User: The target is a bacterial acyl carrier protein: MQTIKQFFINIDRADIDENSKNLLSDDIIDSIDIMALVSEIEKYYKKPLDAKYIIAENFESFENIKKMIEQAMQ

The starting nanobody, numbered sequentially along its chain, is: EVQLVESGGGLVQPGRSLTLSCAASGFSSSSSPMGWYRQAPGKQRELVAAIDTTWTDYADSVKGRFTISRDNAKNSIYLQMNSLRPEDTALYYCAAKAEPSDRIRKYWGQGTQVTVSS

The predicted pose of the binder on its target:
């Protein structure tokens, strides 16, 4: 979770933490944030994130993001 | 210095079209997520359209009517607004998440007014 927190810090969203839920559903983040976040994830893992993983459910919480990364970036 | 300068707003009749432009400087638009937001009087600012290297996204209220595009040679993005409605009346802002240094920041333009009225 510290790595995911660092991704949010890197995109100027240090206000978001592991207790934040419904990030996209409650308009806490938007598509501009997701676009920046995906870029940070790809930089960290040095691997493209397959477009099939870029769905709203995968970005709703730190736990959802963690699960997506585990599936996509092994 | 990062700057975003919007243009193309105006007064138009319902059903007509406008094209908004946003010229970026101080960073490369080709590597940065950019988008258009709007704020109507008494309402919260909302994302209208977003673009990066791999995809675009639109607010449901504008899908099929608005198109975002990018011209990397001019370091600019555009918003083509068709079939305009009175509820599209708002101040339209260009925004970007860009890193002219080692950290991403969100930058905003000054806004361009779009008024749709008979």
């Amino acid at each position: 979770m510290q790595t995911i927190k660092q991704f949010f810090i890197n995109i100027d969203r240090a206000d978001i933490d592991e207790n934040s839920k419904n990030l996209l559903s409650d308009d806490i983040i938007d598509s501009i944030d997701i676009m920046a976040l995906v870029s940070e994830i790809e930089k960290y893992y040095k691997k493209p994130l397959d477009a099939k993983y870029i769905i709203a459910e995968n970005f709703e919480s730190f736990e959802n993001i963690k699960k997506m990364i585990e599936q996509a970036m092994q | 210095e990062v700057q975003l300068v919007e243009s193309g707003g105006g007064l138009v009749q319902p059903g007509r079209s406008l094209t908004l432009s946003c010229a970026a400087s101080g960073f490369s638009s080709s590597s940065s997520p950019m988008g258009w937001y709007r704020q109507a009087p008494g309402k919260q600012r909302e994302l209208v359209a977003a673009i990066d290297t791999t995809w675009t996204d639109y607010a449901d209220s504008v899908k099929g009517r608005f198109t975002i595009s990018r011209d990397n040679a001019k370091n600019s993005i555009y918003l083509q607004m068709n079939s305009l409605r009175p509820e599209d009346t708002a101040l339209y802002y260009c925004a970007a998440k860009a890193e002219p240094s080692d950290r991403i920041r969100k930058y905003w333009g000054q806004g361009t007014q779009v008024t749709v009225s008979s």

All structures and binding changes here are computed predictions, unconfirmed by measurement.

Should I prioritize R105Y, in CDR3, when choosing which binders to make?

Model: No, predicted binding falls sharply. R105 only grazes the target's D12, yet the tyrosine variant cannot be placed reliably on the target. Losing a positive charge near an acidic residue may be part of the cost.

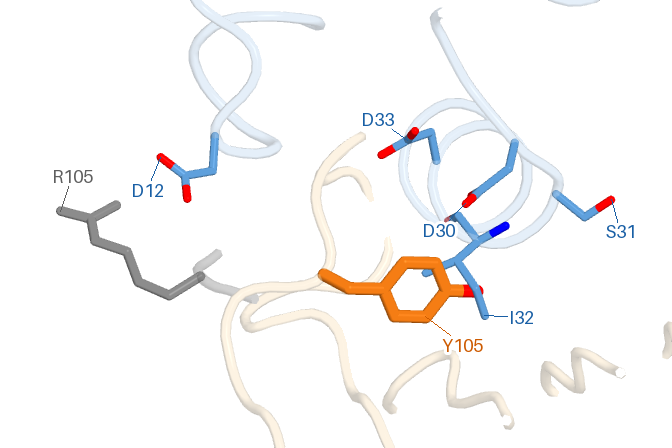
R105Y laid onto the earlier pose, with the old side chain gray, the new one orange and the target's D12, D30, S31, I32 and D33 blue. These views use one predicted model apiece and draw its polar contacts as dashes; the text follows the consensus of the predictions, so the two can differ.

User: Is the R105P variant going to bind the target worse?

Model: Yes, it is predicted to be far worse, again with no dependable binding pose. Proline also removes the charge and may distort the loop, though neither cause can be established without a pose. The starting design stays.

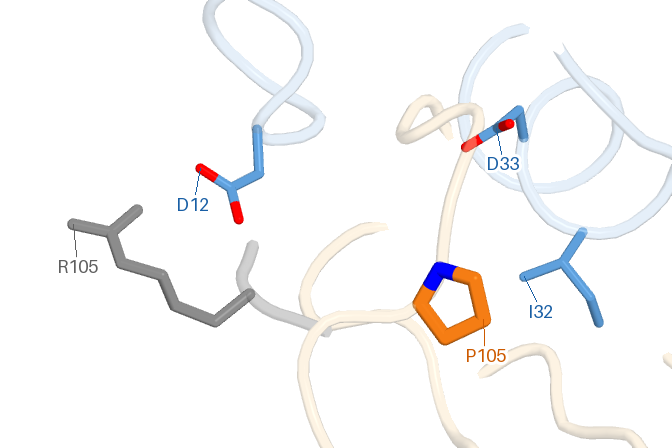
R105P laid onto the earlier pose, near the target's D12, I32 and D33.

User: If D52S in CDR2 were the only difference, would binding remain the same?

Model: No, it is expected to increase. Both side chains rest against the target's M35, so the contacts alone do not explain the gain. A small, neutral serine is plausibly easier to bury beside methionine than a charged aspartate. D52S is carried forward.

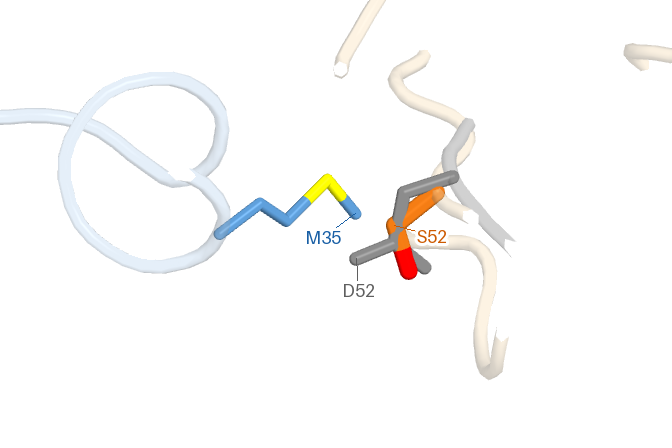
D52S beside the target's M35.

User: Should I prioritize P33W in CDR1 together with A50Y in CDR2?

Model: No, computed binding drops steeply. The binder's P33 and A50 both sit against the target's I32 and M35, with P33 also reaching A36. With both replaced, no reliable pose emerges. Two aromatic side chains probably crowd this close fit, but the trial cannot divide the blame.

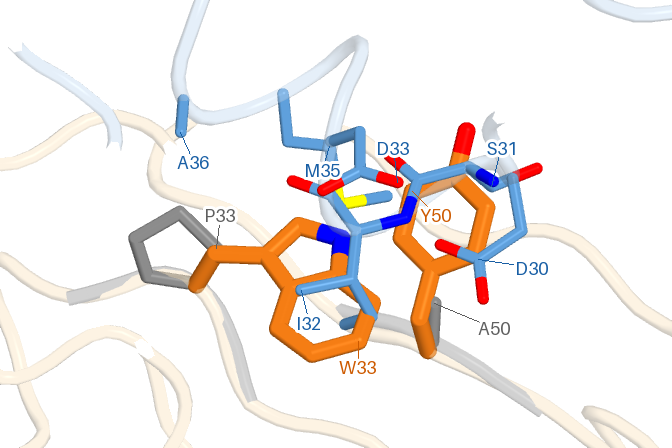
P33W and A50Y laid onto the earlier pose, around the target's I32, M35 and A36.

User: Is the T54R variant, in CDR2, going to bind worse?

Model: No, it is predicted to bind better. T54 makes no lasting contact, whereas arginine forms a salt bridge with the target's E42 and a hydrogen bond to the backbone of its L49. The binder's W55 also gains contact with the target's I34, while R105 loses a salt bridge to the target's D12. Added reach and positive charge seem to outweigh that loss, and T54R joins D52S in the best design so far.

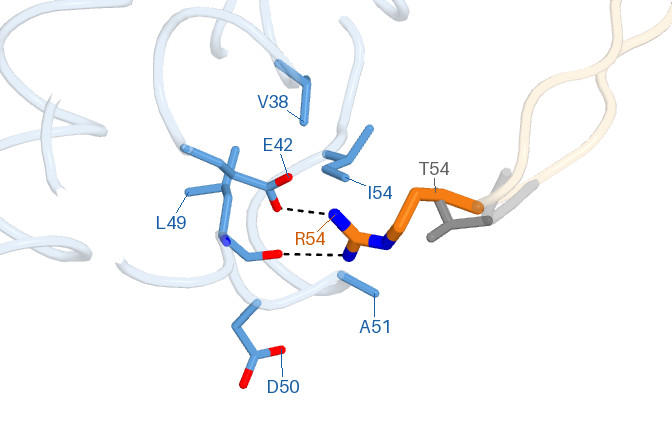
T54R near the target's V38, E42 and L49.

User: If R105K were the only difference from that design, would binding remain the same?

Model: Yes, modelled binding is about the same. Lysine, like arginine, just brushes the target's D12. Set beside the tyrosine and proline results, this suggests that a flexible, positive side chain suits the position. R105 stays.

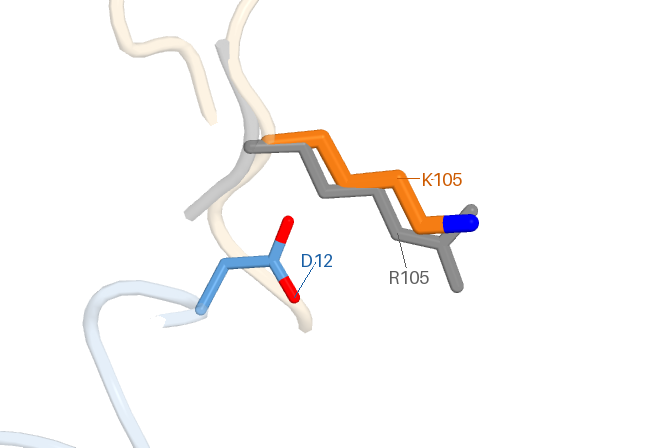
R105K beside the target's D12.

User: Should I put R54N high on my list?

Model: No, predicted binding falls. Asparagine only skims the target's E42, giving up both the salt bridge and the hydrogen bond to its L49 backbone. It appears to lack the length and charge for these partners.

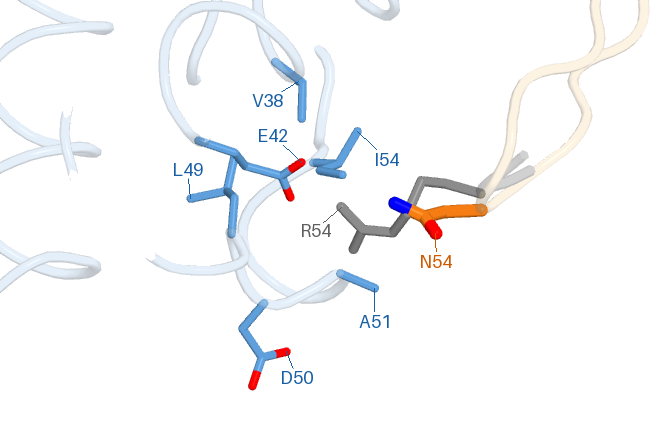
R54N with the target's V38, E42 and L49.

User: Is W55L, in CDR2, going to weaken binding?

Model: Yes, the prediction is weaker binding. W55 spreads across the target's I34, M35, V38 and I54, while leucine reaches only M35 and I54. This hydrophobic patch seems to need the breadth of the tryptophan ring, so W55 stays.

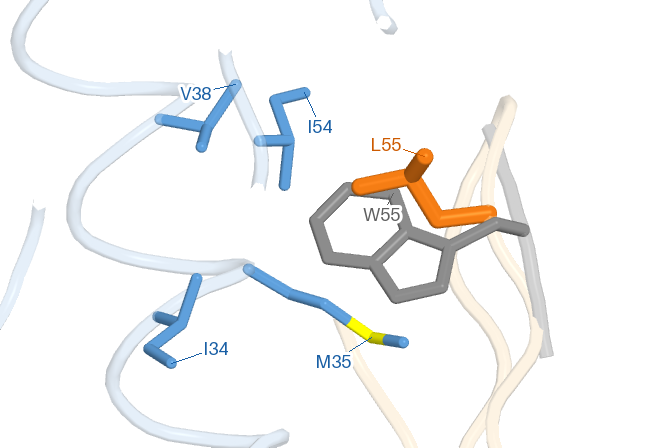
W55L among the target's I34, M35, V38 and I54.

User: With P33Y as the only substitution, would binding remain the same?

Model: No, it is expected to decrease. Tyrosine keeps contact with the target's M35 and A36 and adds a hydrogen bond to its S39, but loses I32. The binder's framework residue L47 picks up contact with I32, apparently without making up for the compact fit of proline.

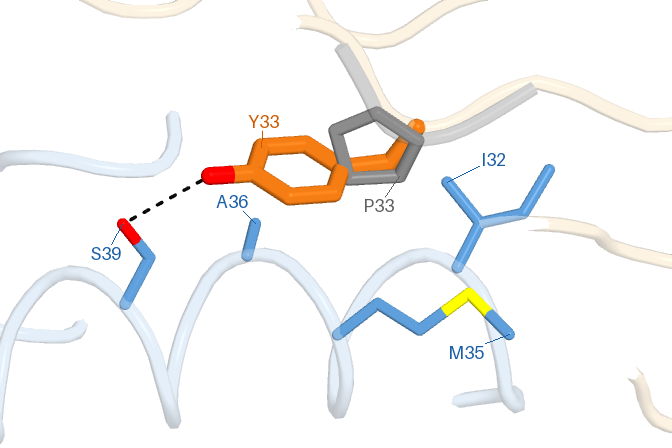
P33Y near the target's I32, M35, A36 and S39.

User: Should I prioritize R54K combined with D102G in CDR3?

Model: Yes, predicted binding rises. Lysine keeps the salt bridge to the target's E42 and the hydrogen bond to its L49 backbone, and also lies against V38 and E42. Position 102 has no stable contact before or after, though glycine could alter the loop's flexibility and removes a negative charge. Neither substitution is tested alone, so neither gets the credit. Both enter the best design so far.

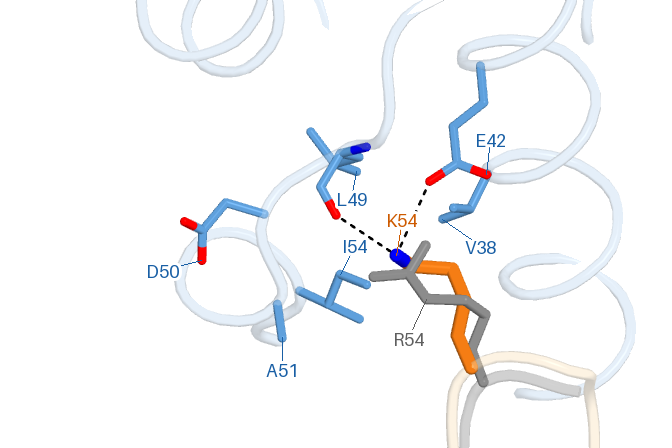
R54K alongside the target's V38, E42 and L49.

User: Is the S52N variant going to bind worse?

Model: No, it is predicted to bind about equally. Asparagine still meets the target's M35. The binder's K54 loses its packing against the target's V38 and E42, and W55 loses the target's I34, at little apparent cost. The result fits a preference for a small, neutral residue here, and S52 stays.

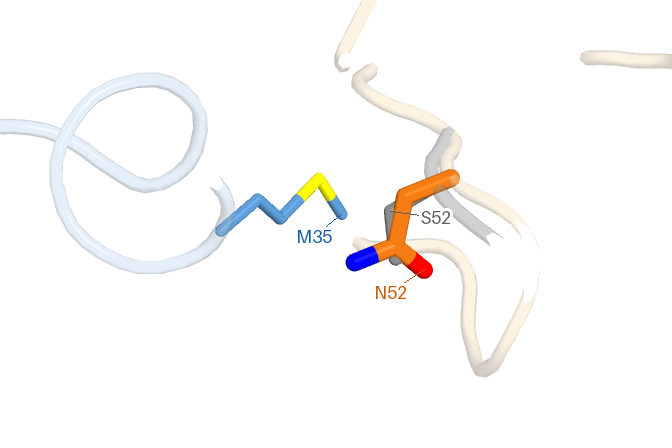
S52N beside the target's M35.

User: If K97W in CDR3 were the only difference, would binding hold steady?

Model: No, computed binding decreases greatly. K97 forms a salt bridge with the target's D33, hydrogen bonds to its I11 backbone and lies against I32 and D33. Tryptophan touches more of the target, adding D12, R13 and A36, and bonds to the I32 backbone instead. However, the salt bridge disappears and the binder's P33 loses the target's I32. Broader contact seems a poor trade for that charge pair.

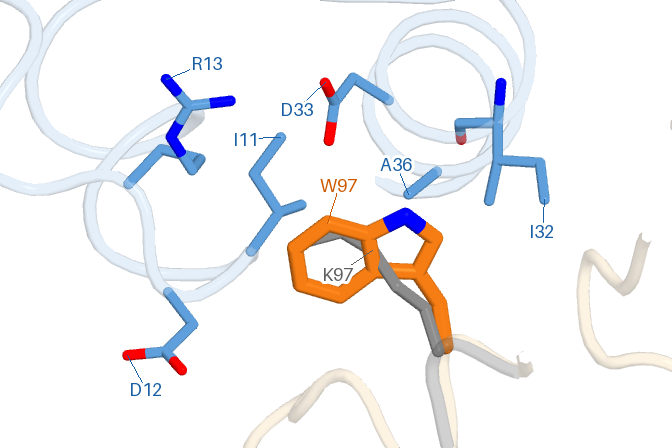
K97W among the target's I11, D12, R13, I32, D33 and A36.

User: Should I prioritize E99Y, also in CDR3?

Model: No, binding is expected to fall. E99 has only a glancing contact with the target's K43, and tyrosine finds no steady partner, although the binder's I104 gains contact with the target's D12. A weak charge attraction may be lost, but the contacts do not clearly explain the result.

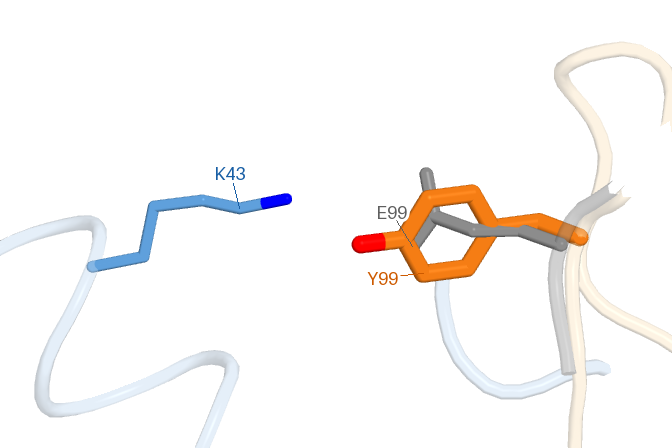
E99Y near the target's K43.

User: Is a variant with both W55I and D57E in CDR2 going to bind worse?

Model: Yes, it is modelled as worse. Isoleucine keeps the target's M35 and I54 but loses I34 and V38, as leucine does. Glutamate touches the target's S31 and M35 but lacks the hydrogen bond that D57 makes to S31. Elsewhere, the binder's K54 gains contact with the target's I54, and K106 a salt bridge to the target's D30. Either substitution, or both, could account for the decline.

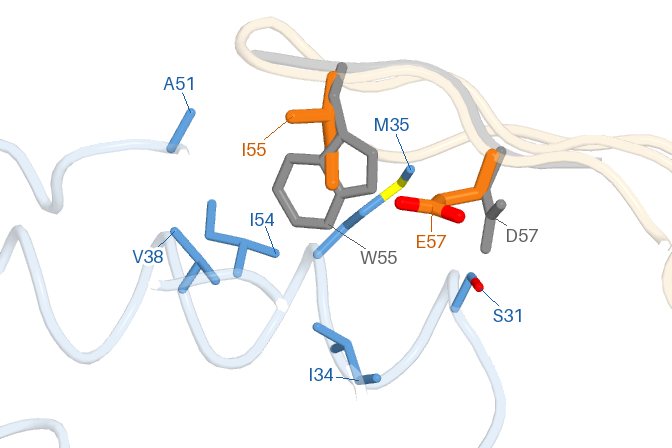
W55I and D57E with the target's S31, I34, M35, V38 and I54.

User: If S52Q and the CDR3 substitution K106R were the only differences, would binding remain the same?

Model: No, a large decrease is predicted. Glutamine stays against the target's M35 and adds a hydrogen bond to its S39. Where K106 merely grazes the target's D12 and D30, arginine forms salt bridges with D30 and D33. The binder's K97 also gains packing against the target's I11 and A36.

However, the binder's L47 comes away from the target's D30 and S31, and A50 from the target's I32. The new interactions may shift the nanobody out of its close fit, though the trial cannot say which substitution is responsible.

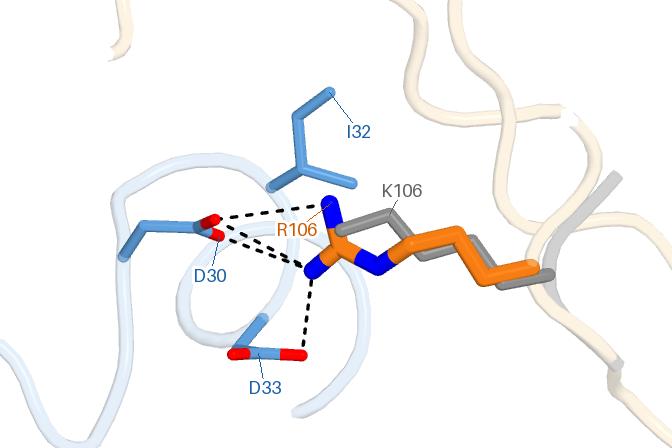
K106R near the target's D30, I32 and D33.

User: Does K97F deserve priority?

Model: No, predicted binding falls heavily. Phenylalanine rests against the target's I11, I32 and A36, but makes neither the D33 salt bridge nor the backbone hydrogen bond. The binder's P33 and I104 also lose the target's I32 and I11, respectively. As with tryptophan, an aromatic ring seems unable to replace lysine's slender shape and charged tip.

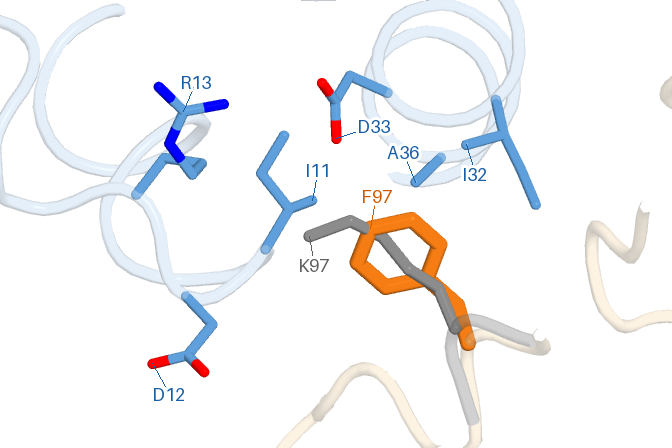
K97F among the target's I11, I32, D33 and A36.

User: Is the K54T variant going to bind worse?

Model: Yes, it is expected to. Threonine has no persistent contact, so the links to the target's V38, E42 and L49 all vanish. Together with the asparagine result, this points to a need for length and positive charge. K54 stays.

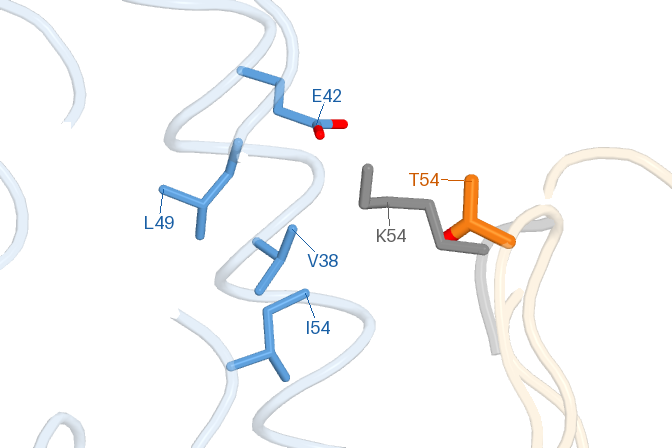
K54T near the target's V38, E42, L49 and I54.

User: Which design is best overall?

Model: The one carrying D52S, T54K and D102G relative to the start. It is predicted to bind far better than the starting nanobody, and its interface is modelled with confidence. Its sequence is: EVQLVESGGGLVQPGRSLTLSCAASGFSSSSSPMGWYRQAPGKQRELVAAISTKWTDYADSVKGRFTISRDNAKNSIYLQMNSLRPEDTALYYCAAKAEPSGRIRKYWGQGTQVTVSS

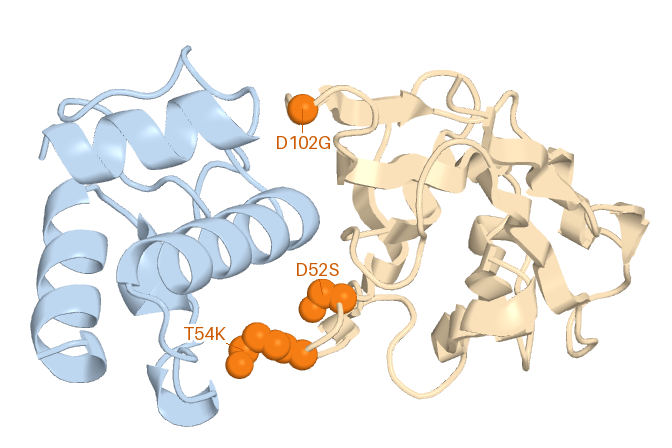
The whole complex, with the target pale blue, the binder pale orange and the side chains that differ from the start as orange spheres.

User: What does this target want from a binder?

Model: The predictions favor a close fit over its hydrophobic helical surface, flanked by positive charges. On the binder, compact P33 and A50 cover the target's I32 and M35, a small neutral residue at 52 sits beside M35, and broad W55 spans the target's I34, M35, V38 and I54.

For the charges, they favor lysine or arginine at 54 for the target's E42, lysine at 97 for its D33, and arginine or lysine at 105 near its D12, where a salt bridge appears in the final model but not consistently. The binder's Y37 and D57 supply hydrogen bonds to the target's D30 and S31, respectively, with L47 resting against both, while I104 covers the target's N10 and I11.

The predictions disfavor aromatics at 33, 97 and 99, tyrosine or proline at 105, aspartate at 52, short neutral residues at 54 and smaller side chains at 55. They also caution against gaining new contacts at the expense of the central packing or the salt bridge to the target's D33.